# Fitting a minibinder to a dTTP/UTP pyrophosphatase

A binder for this site on the dTTP/UTP pyrophosphatase of *Suipraeoptans intestinalis* faces a mixed, largely helical surface, where phenylalanine, methionine and leucine lie among lysines, serines and a histidine. Covering the nonpolar side chains can also strip water from their polar neighbours, a cost that new interactions must repay.

Target sequence: MKEDTILQIILASQSPRRRQLLELCGLSFSVRTAPCEEASISQKIRSQTAHLDAYRQADHLTKALSREKALSVFRSFPSDVVIGADTVVVSGDRILEKPGDPKEAEEMLLSLCGITHRVYTGVTLLAPSYDHTFSSFATVEFFKDSPAMRHIICAYLRSGSPMDKAGAYGIQDFGSLMVKSIQGDFYTVVGLPVGLLYQKLLEIPQIHLQTDLQRR

Starting design, a 66-residue minibinder: SEEEEDEAELMVAAVLADLLLPHQEKTSQEQIAKHKVLQKELAAQGATPEQAQARFQELFDELQAQ

Structure prediction before any mutation:
Amino acid sequence: MKEDTILQIILASQSPRRRQLLELCGLSFSVRTAPCEEASISQKIRSQTAHLDAYRQADHLTKALSREKALSVFRSFPSDVVIGADTVVVSGDRILEKPGDPKEAEEMLLSLCGITHRVYTGVTLLAPSYDHTFSSFATVEFFKDSPAMRHIICAYLRSGSPMDKAGAYGIQDFGSLMVKSIQGDFYTVVGLPVGLLYQKLLEIPQIHLQTDLQRR
Amino acid sequence: SEEEEDEAELMVAAVLADLLLPHQEKTSQEQIAKHKVLQKELAAQGATPEQAQARFQELFDELQAQ
Repeated sequence: MKEDTILQIILASQSPRRRQLLELCGLSFSVRTAPCEEASISQKIRSQTAHLDAYRQADHLTKALSREKALSVFRSFPSDVVIGADTVVVSGDRILEKPGDPKEAEEMLLSLCGITHRVYTGVTLLAPSYDHTFSSFATVEFFKDSPAMRHIICAYLRSGSPMDKAGAYGIQDFGSLMVKSIQGDFYTVVGLPVGLLYQKLLEIPQIHLQTDLQRR
Repeated sequence: SEEEEDEAELMVAAVLADLLLPHQEKTSQEQIAKHKVLQKELAAQGATPEQAQARFQELFDELQAQ
């Protein structure tokens, strides 16, 4: 008798925020570091897409980086489901990734004051008979530059929270104090569009999700 | 006006940031949400910085007592 193989899910990301979002979906998964050269890949994609507006560049960039992260893990686990993801912030004609130091973080946060920007998250799903890459974005508005806003930014910078986040901020911590409004998918701003992701997971042939939807 | 409402919200947010950011590693998402609700209420009431600090400290102490 041939037993069905249960596909294991691997999150190719060390982001605690993405891990928490998958946990909220009731999914059973493991976490692996995605060993890829993000800076080199980012520079290559930015160069290849320099003729496009920043929104289209961010779409290409997050998709490509999410794909390289998923592939880096899938090469070692080609029988499993691997999820890669990447997030950037687009303000005007600039694509903002993680800041390299606190001064860059401050410059990023000040540059976002009083305007709207987009947060893009690209996602790649790889499985033995499935290969899909997509992106999602949301629009975020910061409060205007003011003494109070600068006070909040200064306190946020001292916390160290900006350093592991695109655009130097997140909305699941006190970075949300800088945010006036969000239009679109909240989870895209956090770093993983779990609603869309879950729908795509259901498309994988012979997938067995350990959720209430997969009971018995 | 919208600008006056934004300034009131940001003043209260600055008070919250000073109180809670030193403790953020021990502040849950539920606690953050509760403080954000209080922030909006205090801003709408025209709370002074001193009133806001007292109210945020009271909520912080309540949550620590659980």

All structures and outcomes here come from computational prediction, and none was measured in a laboratory. Each mutant is built on the running best, initially the starting design, and compared with it. Mutated residues always belong to the binder, and the partners they contact to the target.

## 1. Ala14Glu

Ala14, in the binder's first helix, rests against the target's His151. Glutamate here is predicted to weaken binding greatly. The mutant has no reliable placement, perhaps because a long, charged side chain is hard to accommodate so near the target.

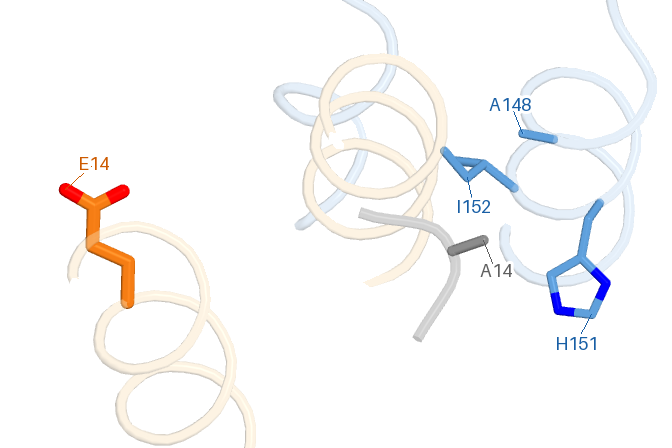
Ala14Glu is overlaid on the earlier pose near Ala148, His151 and Ile152, with the old side chain gray, the new one orange and target residues blue. Each close-up shows one of several predicted models, with close polar atoms joined by dashes; only those that persist from model to model count as bonds in the text.

## 2. Asp6Asn/Leu21Asn

In the first helix, Asp6 touches Phe143 and forms a salt bridge with Lys180, while Leu21 meets Ala155, Tyr156 and Phe174. The mutant underperforms badly in silico, and its binding mode is uncertain. Losing the charge pair, the hydrophobic contact or both could be responsible.

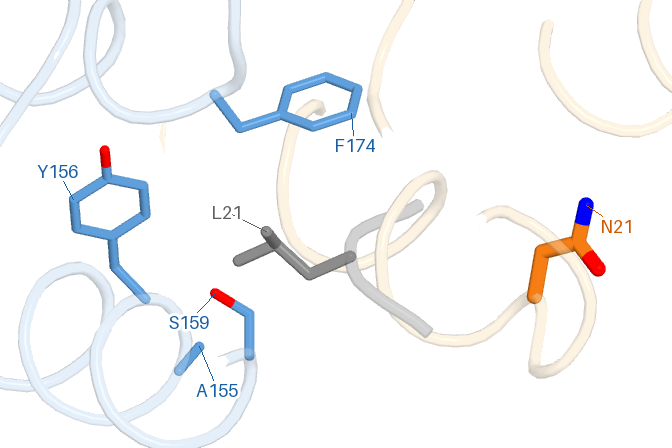
Leu21Asn is overlaid on the earlier pose beside the target's Ala155, Tyr156, Ser159 and Phe174.

## 3. Asp18Phe

Asp18, also in the first helix, lies against His151 and hydrogen-bonds to it. With phenylalanine, the modelled interface deteriorates sharply, leaving no dependable docking arrangement. The ring cannot replace that hydrogen bond and may also be too bulky.

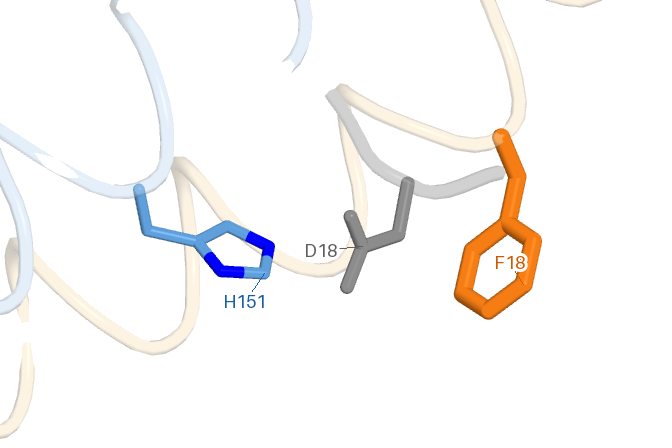
Asp18Phe is overlaid on the earlier pose next to the target's His151.

## 4. Asp6Phe/Gln29Arg

Asp6 pairs with Lys180, and Gln29, in the second helix, hydrogen-bonds to the backbone of Gln172. Replacing both is predicted to weaken binding severely. No convincing complex emerges; the missing acid is a plausible cause, but the arginine may contribute.

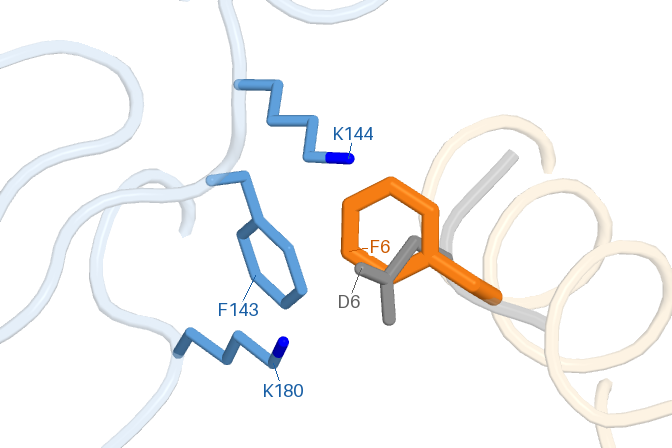
Asp6Phe appears with the target's Phe143, Lys144 and Lys180.

## 5. Ala13Gly

The methyl group of Ala13, in the first helix, contacts Leu177. This mutant outperforms the starting design by a wide margin in silico and becomes the running best.

Gly13 only grazes Ile152 and Leu177. Elsewhere, the binder's Gln29 trades its bond to the Gln172 backbone for hydrogen bonds to the target's Gln20 and Gln172 side chains, and Gln24 loses a bond to Ser159. Removing the methyl may let the binder settle differently, although the contacts do not clearly explain so large a gain.

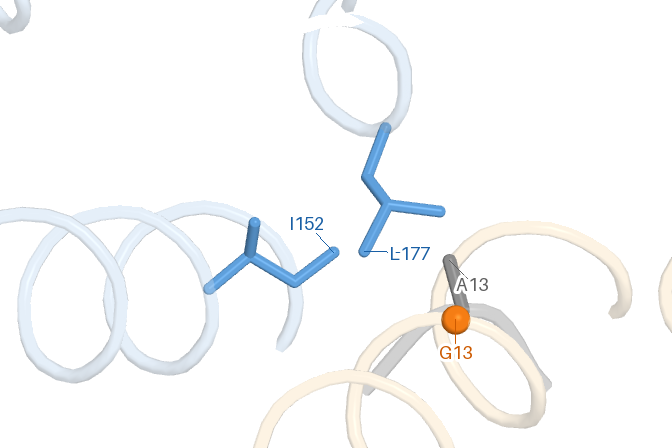
Ala13Gly is shown beside the target's Ile152 and Leu177.

## 6. Leu10Phe/Ala17Phe

Along the first helix, Leu10 sits against Phe143 and Met149, while Ala17 brushes Ala155 and Leu177. The modelled interface deteriorates drastically, and the binder cannot be placed with confidence. Either ring may crowd the helix away from the target.

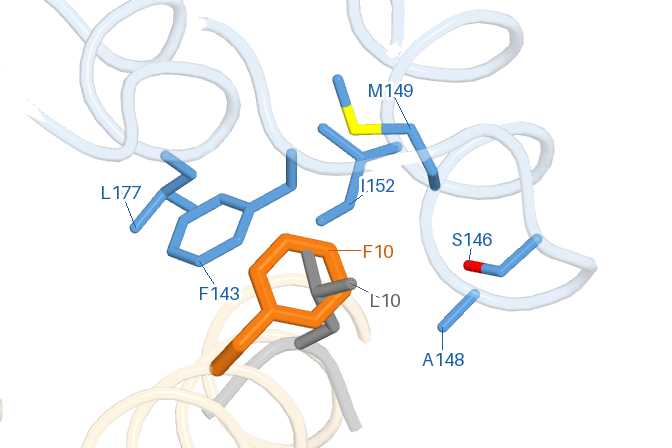
Leu10Phe is drawn among target residues including Phe143, Met149 and Ile152.

## 7. Gln24Ile/Lys36Met

Gln24, in the loop, hydrogen-bonds to Ser161 and the Ser159 backbone, and Lys36, in the second helix, scarcely reaches Ser176 and Leu177. The pair is predicted to strengthen binding and is carried forward.

Both new side chains contact Phe174, and Met36 also meets Leu177, as does the binder's Gln39. Leu21 shifts from Tyr156 and Phe174 to Arg158 and Ser159, and Leu16 leaves Phe174. New hydrophobic contact probably outweighs the lost bonds, though neither mutation can be credited alone.

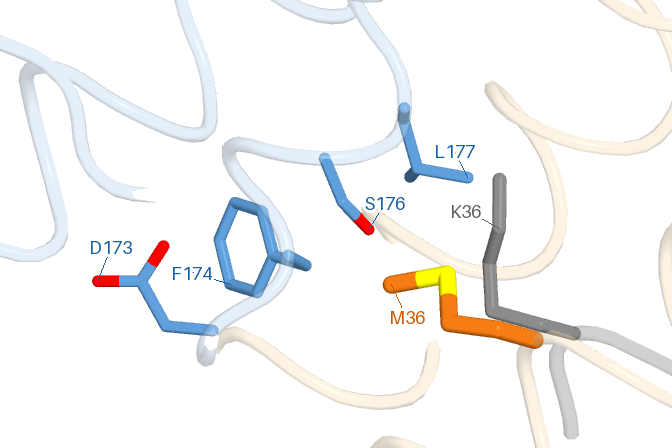
Lys36Met appears with the target's Asp173, Phe174, Ser176 and Leu177.

## 8. Gln29Pro/Met36Arg

Gln29 now bonds to Gln20 and touches Gln172, while Met36 covers Phe174 and Leu177. The modelled interface improves, making this mutant the running best.

Pro29 keeps the Gln172 contact, and Arg36 lies along Leu177 while hydrogen-bonding to the side chain and backbone of Ser176. Leu16 gains contact with Leu177 as Gln39 loses it, and Leu21 regains Phe174. Arginine's nonpolar stem and polar tip may suit this mixed patch, but proline's share is unresolved.

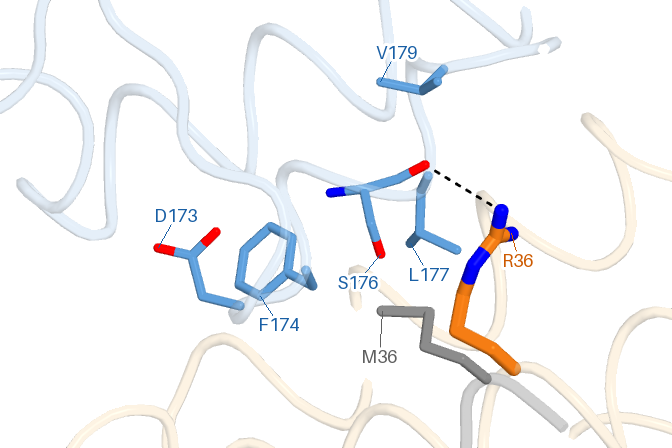
Met36Arg is shown near target residues including Phe174, Ser176 and Leu177.

## 9. Asp6Asn

Asp6, still against Phe143 and paired with Lys180, now changes alone. The mutant underperforms in silico. Asn6 retains Phe143 but loses Lys180, and since the two side chains are similar in size, the charge is probably what matters.

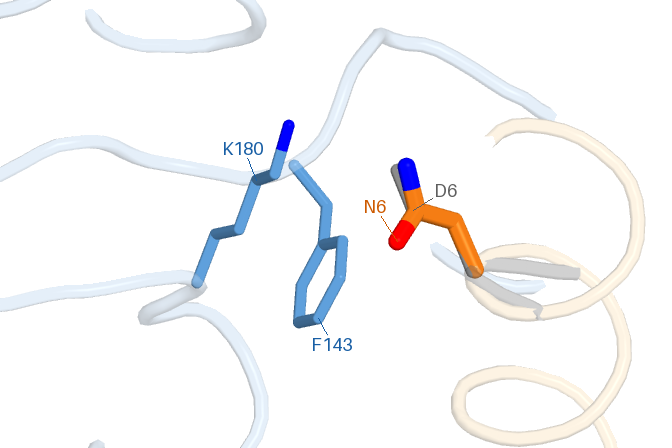
Asp6Asn is drawn with the target's Phe143 and Lys180.

## 10. Ala17Glu

In the running best, Ala17 nestles against Ile152 and Phe174. The mutation is predicted to weaken binding greatly. Glu17 adds contacts with Ala155 and Leu177 and a hydrogen bond to the Tyr156 backbone, while Leu16 loses Leu177 and Leu21 loses Arg158. Burying a carboxylate among nonpolar groups likely costs more than the new contacts return.

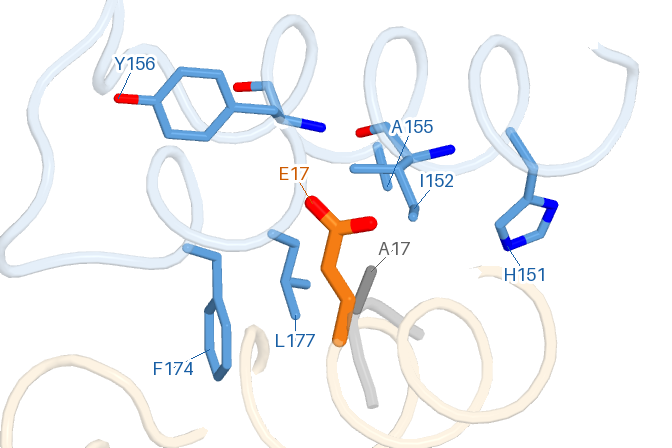
Ala17Glu sits among target residues including Ile152, Ala155, Tyr156 and Phe174.

## 11. Leu10Val/Gln39Met

Leu10 contacts Phe143 and Met149, whereas Gln39, in the second helix, only skims Leu177. The modelled interface is essentially unchanged, and neither mutation is kept. Val10 retains both partners and adds Ala148, and Met39 rests on Leu177. Both may be tolerated, or their effects may cancel.

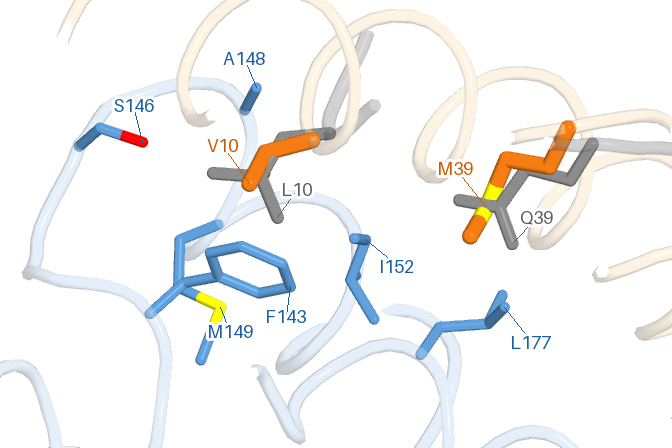
Leu10Val/Gln39Met is shown with target residues including Phe143, Ala148, Met149 and Leu177.

## 12. Leu20Tyr

Leu20, late in the first helix, leans on Phe174. With tyrosine, the modelled interface deteriorates. Tyr20 still touches Phe174 but the binder's Leu21 no longer does, suggesting that the larger ring displaces a neighbouring contact.

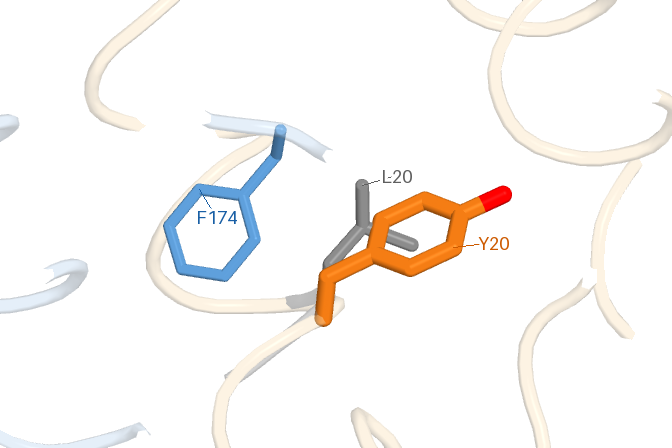
Leu20Tyr appears beside the target's Phe174.

## 13. Ile32Tyr

Ile32, in the second helix, touches Asp173. The mutant performs about equally in silico, so isoleucine stays. Tyr32 additionally reaches Gln172 and Phe174 and hydrogen-bonds to Ser176 and the Asp173 backbone. These gains may merely repay the cost of shedding water.

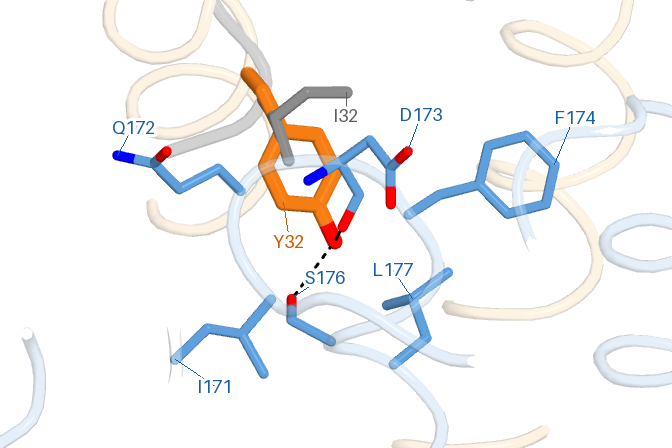
Ile32Tyr is drawn with target residues including Gln172, Asp173, Phe174 and Ser176.

## 14. Ala14Thr

Ala14 still rests against His151. Threonine is predicted to leave binding much the same and is not adopted. It contacts Ala148 and Ile152 as well as His151, so the position appears to admit a modest, neutral enlargement, in contrast to the earlier glutamate.

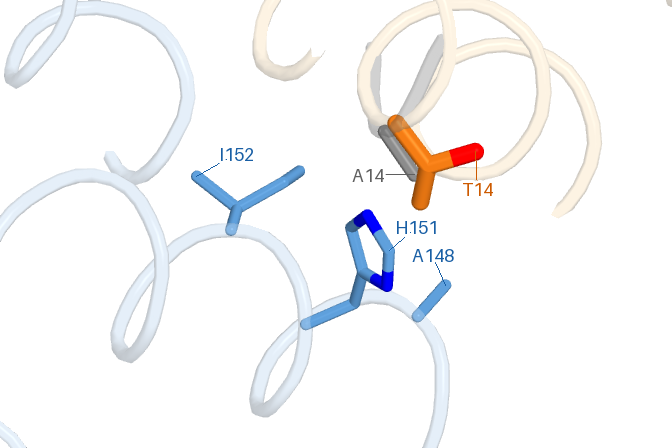
Ala14Thr is shown near the target's Ala148, His151 and Ile152.

## 15. Leu16Tyr

Leu16, in the first helix, lies against Leu177. This mutant underperforms the running best in silico. Tyr16 keeps that partner, but the binder's Ala17 loses Phe174, possibly because the ring shifts the helix.

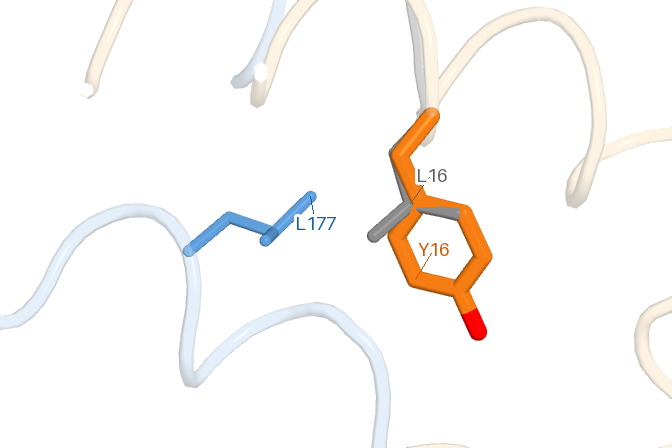
Leu16Tyr appears next to the target's Leu177.

## 16. Leu10Tyr/Arg36Lys

Leu10 meets Phe143 and Met149, and Arg36 engages Ser176 and Leu177. The modelled interface deteriorates steeply, with no trustworthy placement remaining. Crowding at position 10 would fit the earlier phenylalanine and valine mutants, but lysine may also fail to reproduce arginine's hydrogen bonds.

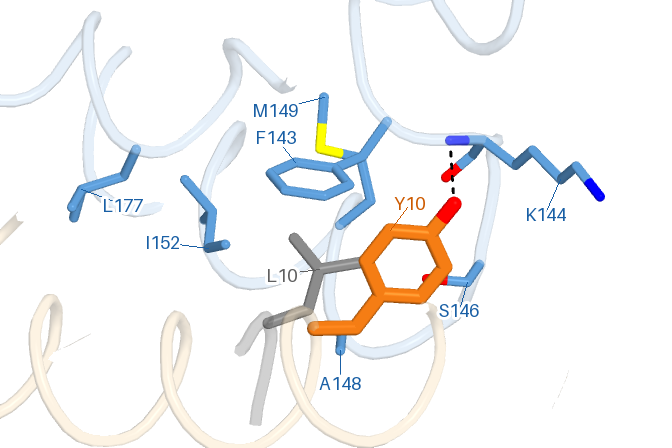
Leu10Tyr is drawn among target residues including Phe143, Met149 and Ile152.

## What the predictions favor

The best design overall carries Ala13Gly/Gln24Ile/Gln29Pro/Lys36Arg. It far outperforms the starting design in silico, and its interface is predicted with confidence.

Final sequence: SEEEEDEAELMVGAVLADLLLPHIEKTSPEQIAKHRVLQKELAAQGATPEQAQARFQELFDELQAQ

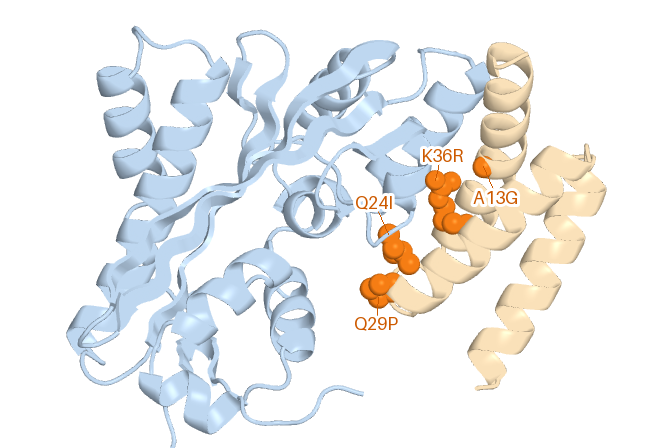
The final complex shows the target in pale blue and the binder in pale orange, with side chains that differ from the start as orange spheres.

The predictions favor aliphatic side chains over the target's nonpolar patches: binder Leu10 on Phe143 and Met149, Leu16 on Leu177, and Leu20, Leu21 and Ile24 on Phe174. The middle of the first helix does best with small residues, namely glycine at 13, alanine or threonine at 14 and alanine at 17. Around this core, the favored polar pairings are binder Asp6 with Lys180, Asp18 with His151 and Arg36 with Ser176. Pro29 against Gln172 completes the set, although it, Ile24 and Arg36 are supported only by paired mutations.

The predictions argue against removing the acids at binder positions 6 and 18, placing glutamate at 14 or 17, or placing tyrosine at 16 or 20. Aromatic rings at 10 are also suspect, though never tested alone. Extra contacts at 14 or 32 bring no clear predicted gain, so this site appears to reward matched size and charge more than added contact.